Fitting a nanobody to ribosomal protein bL17

A surface rich in lysine and arginine poses an awkward problem for a binder. These side chains are long and flexible, with greasy stems that can be covered and charged tips that need water or a polar partner. The site studied here, on the bacterial large ribosomal subunit protein bL17, mixed such residues with exposed hydrophobic side chains along its beta strands.

The target sequence was: MLHRKKGRKFGRKRDQHKALLKSMARSLILHEKIKTTHAKAKELAPYVEKLITRAKKNNLQAHRMIARVLDDKPRKKLVNEITKKYDKRQGGYTRITRLGARKSDSAQMAIIEFV

The starting nanobody was: QVQLQESGGGLVQAGGSLRLSCAASGSISSAKEMGWYRQAPGKEREQVAGISRDGIIKYADSVKGRFTISRDNDTVYLQMNSLKPEDTAVYYCAANDYDGEDIFAHLAYWGQGTQVTVSS

In silico complex, binder last:
Amino acid sequence: MLHRKKGRKFGRKRDQHKALLKSMARSLILHEKIKTTHAKAKELAPYVEKLITRAKKNNLQAHRMIARVLDDKPRKKLVNEITKKYDKRQGGYTRITRLGARKSDSAQMAIIEFV
Amino acid sequence: QVQLQESGGGLVQAGGSLRLSCAASGSISSAKEMGWYRQAPGKEREQVAGISRDGIIKYADSVKGRFTISRDNDTVYLQMNSLKPEDTAVYYCAANDYDGEDIFAHLAYWGQGTQVTVSS
């Protein structure tokens, strides 16, 4: 098979999509605020909020699930710093701020950050 | 540390005008962009206007021709003319020290917000 459809790179495979979300989650956890496209920010928000909800349960299953997504540094920050801010809060751990179109390619941009 | 304080919000009739001010305490010389943002209940926060250090200005499409952003040293203003009920929101001033393609945004310094209510 000599061909791969080049347009499929823009649609992203499920595995590539999961890797992108893991990478963005790592960046958000380490920096607490990142700039990305609005579409990616909307996908990232529930993904990261689930990690926080799992970290709040603080049981073995939750820690194993988080370890599959995050290496040691972001995992420790999530569990020991970020999640502790939300002990009494249920949901709504992130905020998305729309920034409008980027001049280079007109992509709709946003900031996603922990509240 | 930079702290931002908005003022000038209030209740105004449709077609009216308001001028928002944002005073910064501390140095904002590292900020690449200052701007005005708004958030209506149940909606995502959105940039309304921005002004870069180099004086480049941008506006949301919904406010072009009605709103004017300006900067005088460490104070940023938003002149809002021809106000519509859809402009009702909490307006936030922000200073950002990110500039372009880097996905690792620098810290944005947010003000407390000032309520703008436009009655029909």

Both chains are numbered sequentially, without an antibody numbering scheme. Every structure was predicted, and every verdict on binding was calculated from those models rather than measured.

In the starting model, the binder's framework residues E44 to Q47 lay against the target, forming backbone hydrogen bonds and salt bridges with its R98. The binder's third hypervariable loop, CDR3, ran past target K33 and K35. Each step applied a set of swaps to the running best.

Step 1. The CDR3 swaps G100L, I103L, H106N and A108L were predicted to be harmful. Binder G100 and I103 had hydrogen-bonded to target K35 through their backbones, while A108 rested on target K33. The variant could not be placed reliably. Leucine may have been too bulky where glycine or alanine had sat, though no swap could be blamed alone.

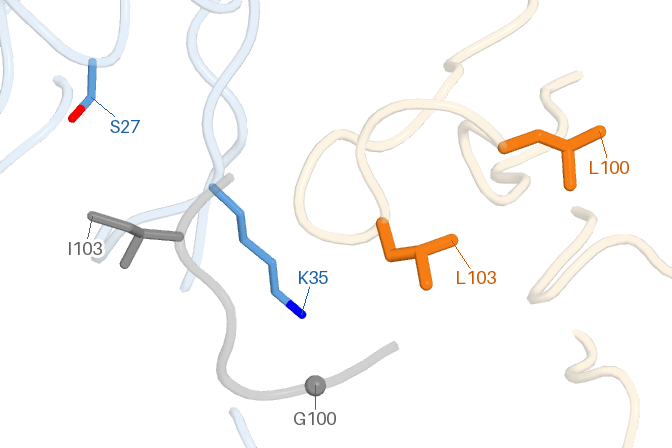
G100L and I103L are overlaid on the earlier pose near target S27 and K35, with old side chains gray, new ones orange and target residues blue. Only one of the repeated predictions is pictured each time, with dashes for its possible hydrogen bonds; a bond that most other predictions lack is treated as absent in the text.

Step 2. With I103M and F104L, predicted binding was essentially unchanged. Binder position 103 lost its backbone bond to target K35, position 104 left target S27 and H31, and binder Y98 drew away from target K35 and I111. Both new side chains only grazed K35. The lost contacts were apparently dispensable here, but with no gain the starting design stayed the running best.

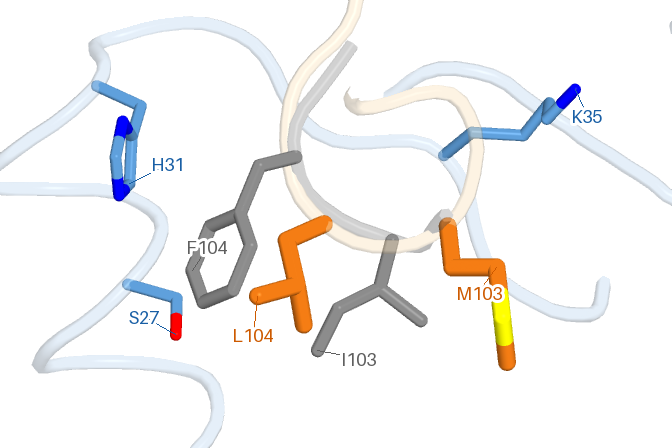
I103M and F104L are shown with target S27, H31 and K35.

Step 3. Another pair at those positions, I103W and F104Q, was disfavored by the calculation. The old residues had touched target K35, S27 and H31, whereas the new ones had no dependable position. Compared with the mild hydrophobic exchanges of step 2, a large ring beside a polar amide may have disturbed the loop more.

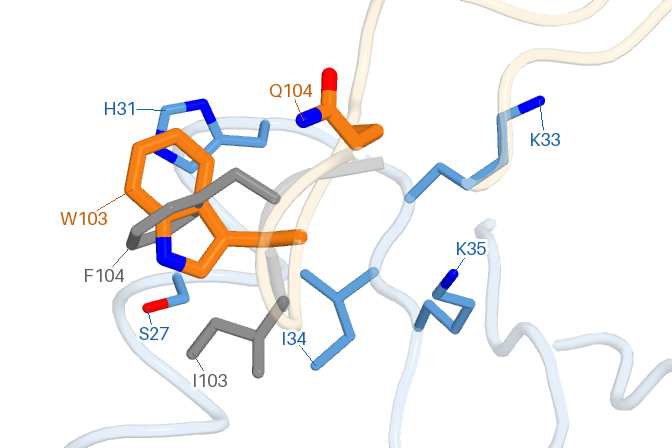
I103W and F104Q appear beside target S27, H31 and K33 to K35.

Step 4. Together, D102N and A105K were predicted to diminish binding. Binder D102 had brushed target K35 and A105 had sat against target K33, but no convincing complex emerged afterward. Removing an acid and adding a base beside two lysines plausibly introduced repulsion.

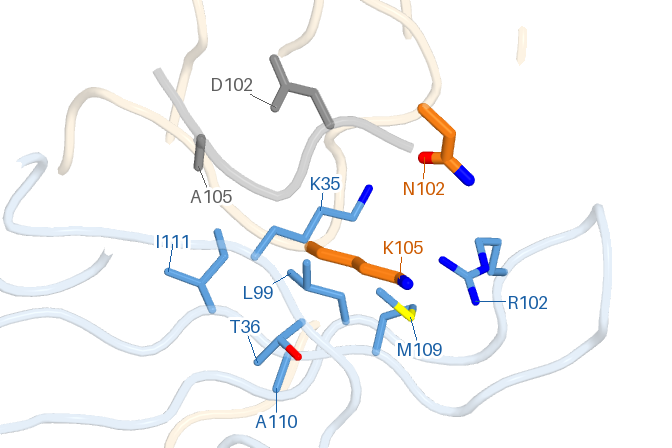
A105K and D102N are overlaid on the earlier pose near target K35, L99, R102 and I111.

Step 5. A variant carrying G100A, E101Y, F104W and L107E was predicted to bind worse. It altered the glycine that bonded to target K35 and enlarged the ring lying on target S27 and H31, while binder E101 and L107 had little contact to lose. Its placement was uncertain, so crowding remained only a possible explanation.

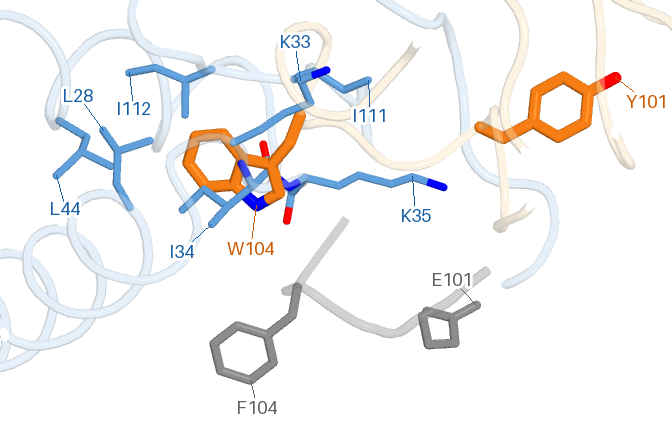
F104W and E101Y are overlaid on the earlier pose near target L28, K33 to K35 and I111.

Step 6. Y98R, I103L, A105M and A108V reduced predicted binding. The ring of binder Y98 had covered target K35, L99 and I111. Arginine would bring positive charge to that partly greasy patch, and both alanines against target K33 became larger. Either could have hurt, but the model was too uncertain to distinguish them.

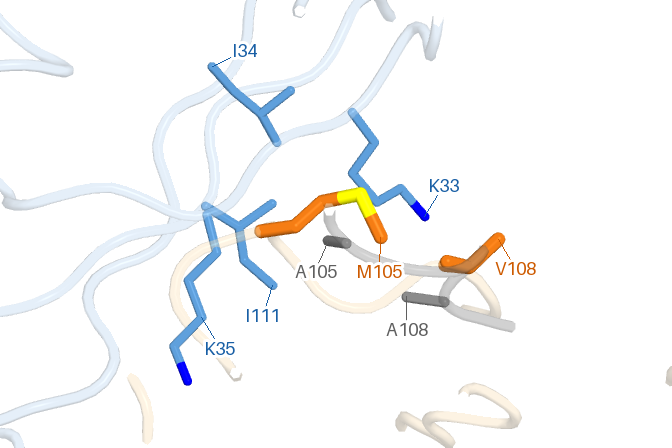
A105M and A108V are overlaid on the earlier pose near target K33 to K35 and I111.

Step 7. The combination of E101D, I103E, F104Y and L107P was predicted to be harmful. Binder I103 had paired with the backbone of target K35, and F104 had leaned on target S27 and H31. No trustworthy arrangement replaced those contacts. Extra negative charge was evidently not enough on this basic surface, and proline may have restricted the loop's shape.

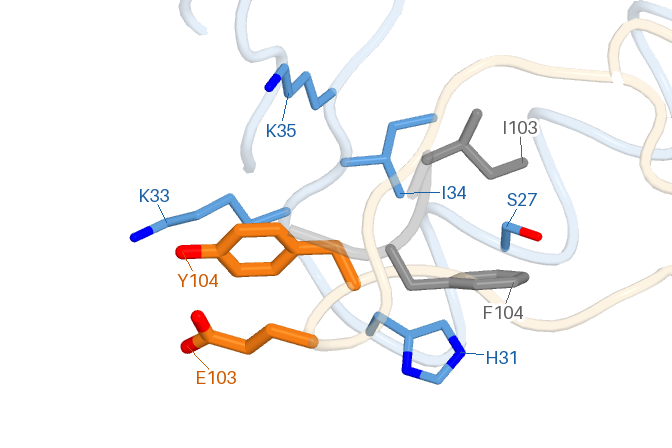
F104Y and I103E are shown with target S27, H31 and K33 to K35.

Step 8. E101R and L107G were disfavored as a pair. Binder E101 had no stable partner and L107 only skimmed target K33, so direct contacts did not explain why the variant found no settled position. Charge reversal near a positive surface, or a floppier loop, might have been responsible.

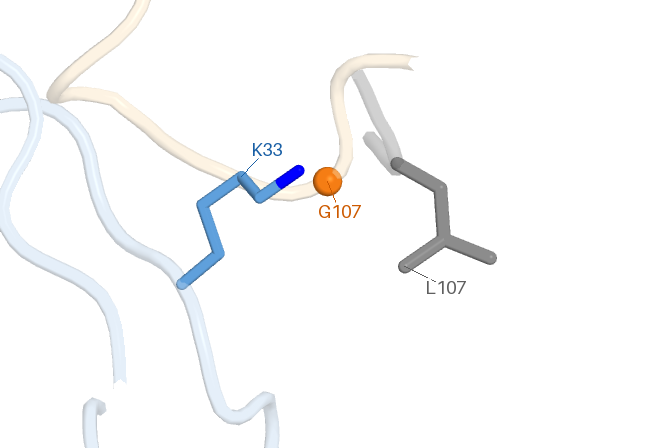
L107G is overlaid on the earlier pose beside target K33.

Step 9. Y98W and H106T were predicted to boost binding, and both entered the running best. Binder W98 kept the contact with target I111 and made a backbone hydrogen bond to target K35, in place of tyrosine's packing on K35 and L99. Where H106 had hardly reached target K33, T106 lay against it and bonded to it through the binder's backbone. Binder F104 also gained target I34, while A105 left K33. The broader ring and compact threonine may together have seated the main chain better against both lysines.

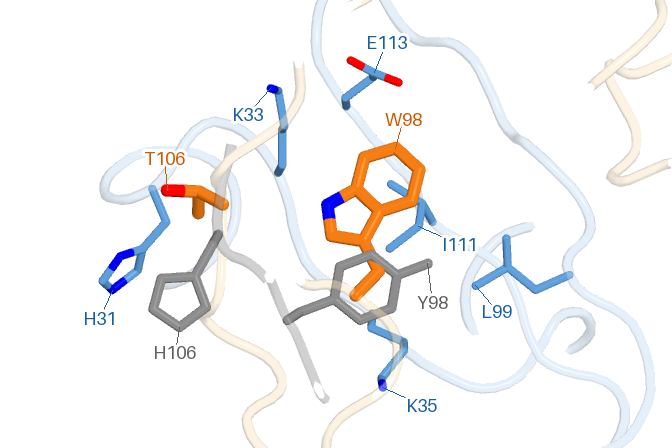
Y98W and H106T appear among target K33, K35, L99 and I111.

Step 10. After W98K and A108Q, predicted binding was sharply reduced. Binder W98 had engaged target I111 and K35, A108 had lightly touched target K33, and the variant had no reliable fit. As with arginine in step 6, a flexible cation was probably a poor substitute for an aromatic ring, although glutamine's bulk could also have contributed.

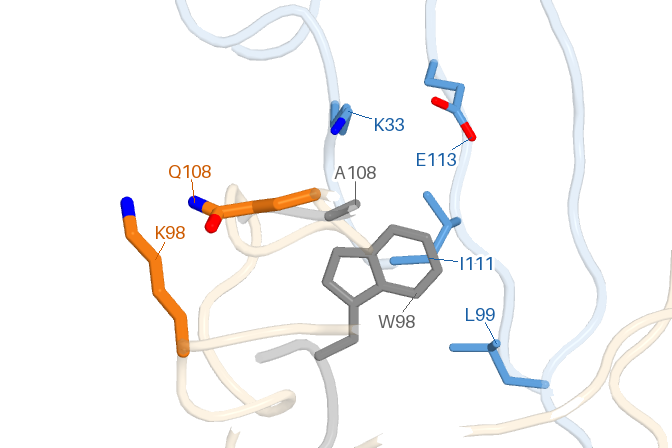
W98K and A108Q are overlaid on the earlier pose near target K33, L99, I111 and E113.

Step 11. The set W98T, E101Q, I103Q and F104H was strongly disfavored by the calculation. It removed hydrophobic side chains that had rested on target I111, K35, S27, H31 and I34, and no clear binding geometry remained. Threonine would cover much less surface than tryptophan, making it one plausible cause among several.

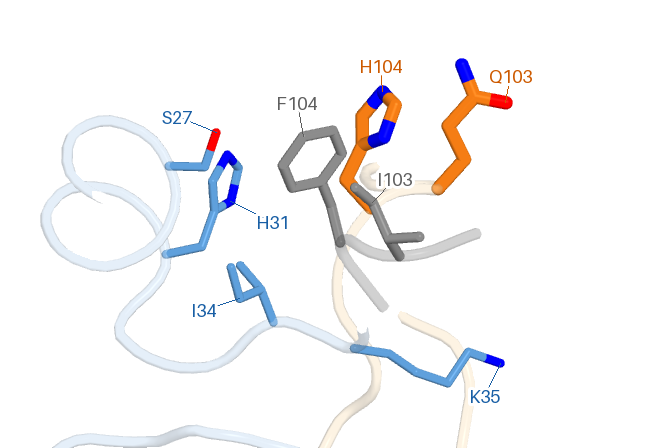
F104H and I103Q are overlaid on the earlier pose near target S27, H31, I34 and K35.

Step 12. With D99G and F104G, the design was predicted to bind far worse. Binder D99 had only brushed target K35, while F104 had covered target S27, H31 and I34. The new contacts could not be resolved. Since step 2 had tolerated the loss of phenylalanine's packing, the trouble may have been the flexibility of two added glycines.

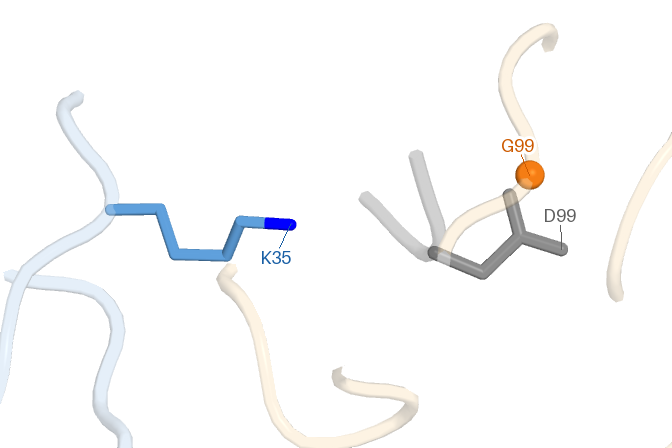
D99G is overlaid on the earlier pose beside target K35.

Step 13. S52T in CDR2 and F104L in CDR3 were predicted to be helpful, and both were carried forward. Binder position 52 had no lasting target contact before or after. L104 kept only target H31, binder A108 settled back onto target K33, and I103 stopped packing against target K35. These small shifts did not clearly explain the gain.

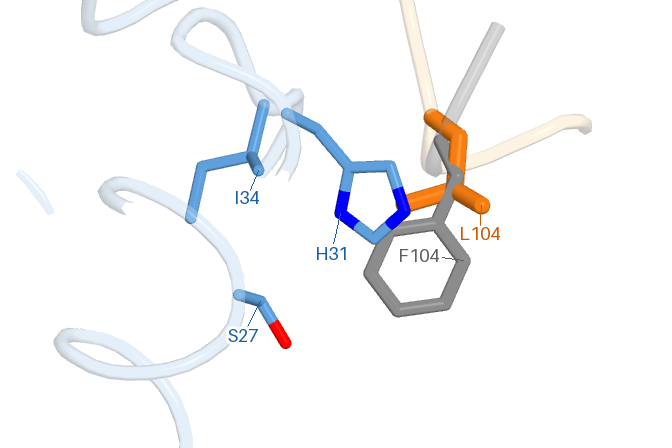
F104L is shown with target S27, H31 and I34.

Step 14. D99S, D102S, L104H and A108G improved predicted binding, and all joined the running best. Binder S102 made a backbone hydrogen bond to target K35, which aspartate had only grazed, and G108 traded alanine's packing for a backbone bond to target K33. S99 stayed marginal, H104 had no steady partner, and I103 lost its backbone bond to K35. Elsewhere, binder E101 gained hydrogen bonds to target S104 and the backbone of target K103, and framework W110 met target T97. Smaller side chains may have let the loop settle differently, outweighing the loss of two acids.

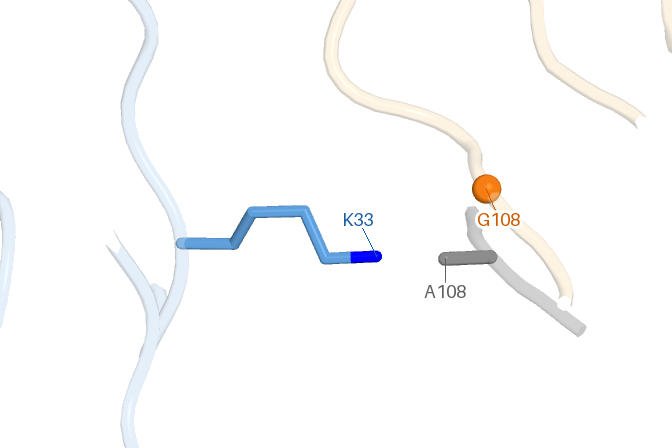
A108G is shown beside target K33.

Step 15. S102E and A105W were predicted to diminish binding greatly, and were dropped. Binder W105 reached target H31 and I34, where alanine had merely skimmed target K35. However, binder positions 102 and 98 both lost their backbone bonds to K35, W98 shifted its packing from target L99 to K35, and E101 lost its bond to target K103. The new packing, including binder Q47 on L99, apparently could not repay the broken hydrogen bonds.

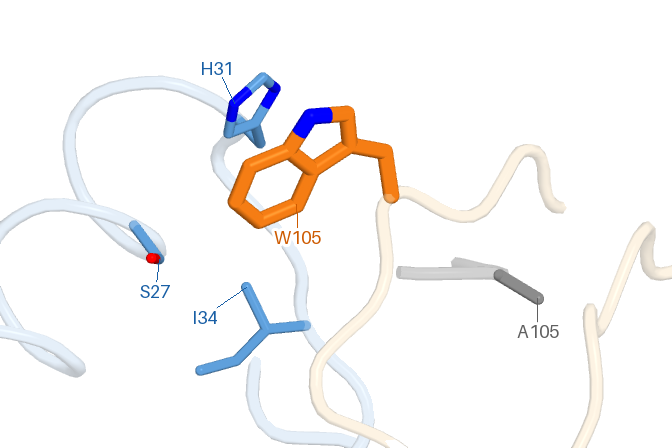
A105W appears near target S27, H31 and I34, with the old binder overlaid on the new pose.

Step 16. S102Q, T106I, L107F and G108Y were predicted to be very harmful. Binder S102 and G108 had bonded to target K35 and K33 respectively, with T106 lying across that stretch. The variant gave no credible complex. Larger side chains may have kept the main chain from approaching the lysines.

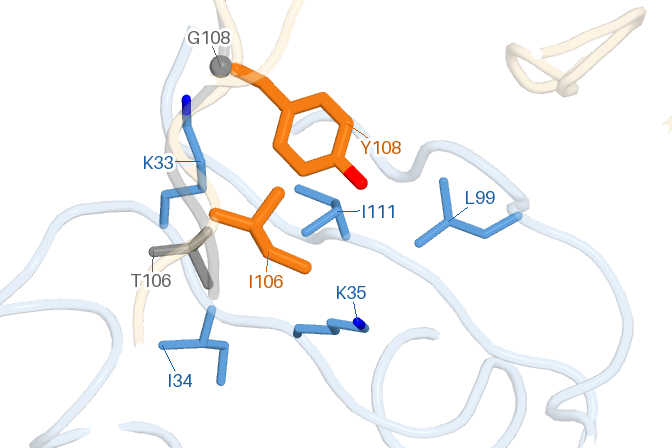
T106I and G108Y are overlaid on the earlier pose near target K33 to K35, L99 and I111.

The best design overall came from step 14 and was predicted to bind far better than the start, with a confidently modelled interface. It carried S52T, Y98W, D99S, D102S, F104H, H106T and A108G.

Its sequence was: QVQLQESGGGLVQAGGSLRLSCAASGSISSAKEMGWYRQAPGKEREQVAGITRDGIIKYADSVKGRFTISRDNDTVYLQMNSLKPEDTAVYYCAANDWSGESIHATLGYWGQGTQVTVSS

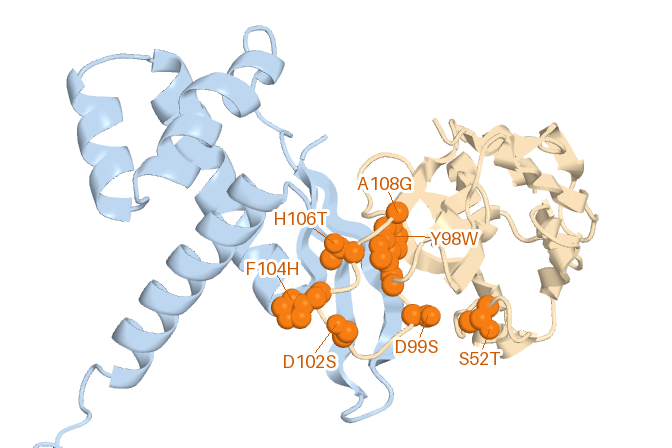
The final complex is shown with the target pale blue, the binder pale orange and side chains that differ from the start as orange spheres.

The predictions favored a binder that held this target with both framework and CDR3. In the framework, acidic E44 and E46 formed salt bridges with target R98, and E44 also engaged target H38 and K42. Binder R45 and Q47 paired with the backbone of target R98, while aromatic Y37 and W110 covered target T97. These positions were never varied, so their importance was inferred from contacts alone.

In CDR3, the calculation favored an aromatic residue at 98, with tryptophan over target L99 and I111 in the best design, and glutamate at 101 reaching the target's R102 to S104 loop. It also favored compact residues along the lysines: G100 and S102 offering backbone bonds to target K35, G108 doing so to target K33, and T106 lying across both. Binder position 104 needed no lasting contact.

Designs with added positive charge in CDR3, bulk at 100, 105 or 108, or a replacement for L107 were consistently disfavored, although those swaps always came with others. Against this basic surface, the predictions rewarded a close backbone fit more than simply adding acids.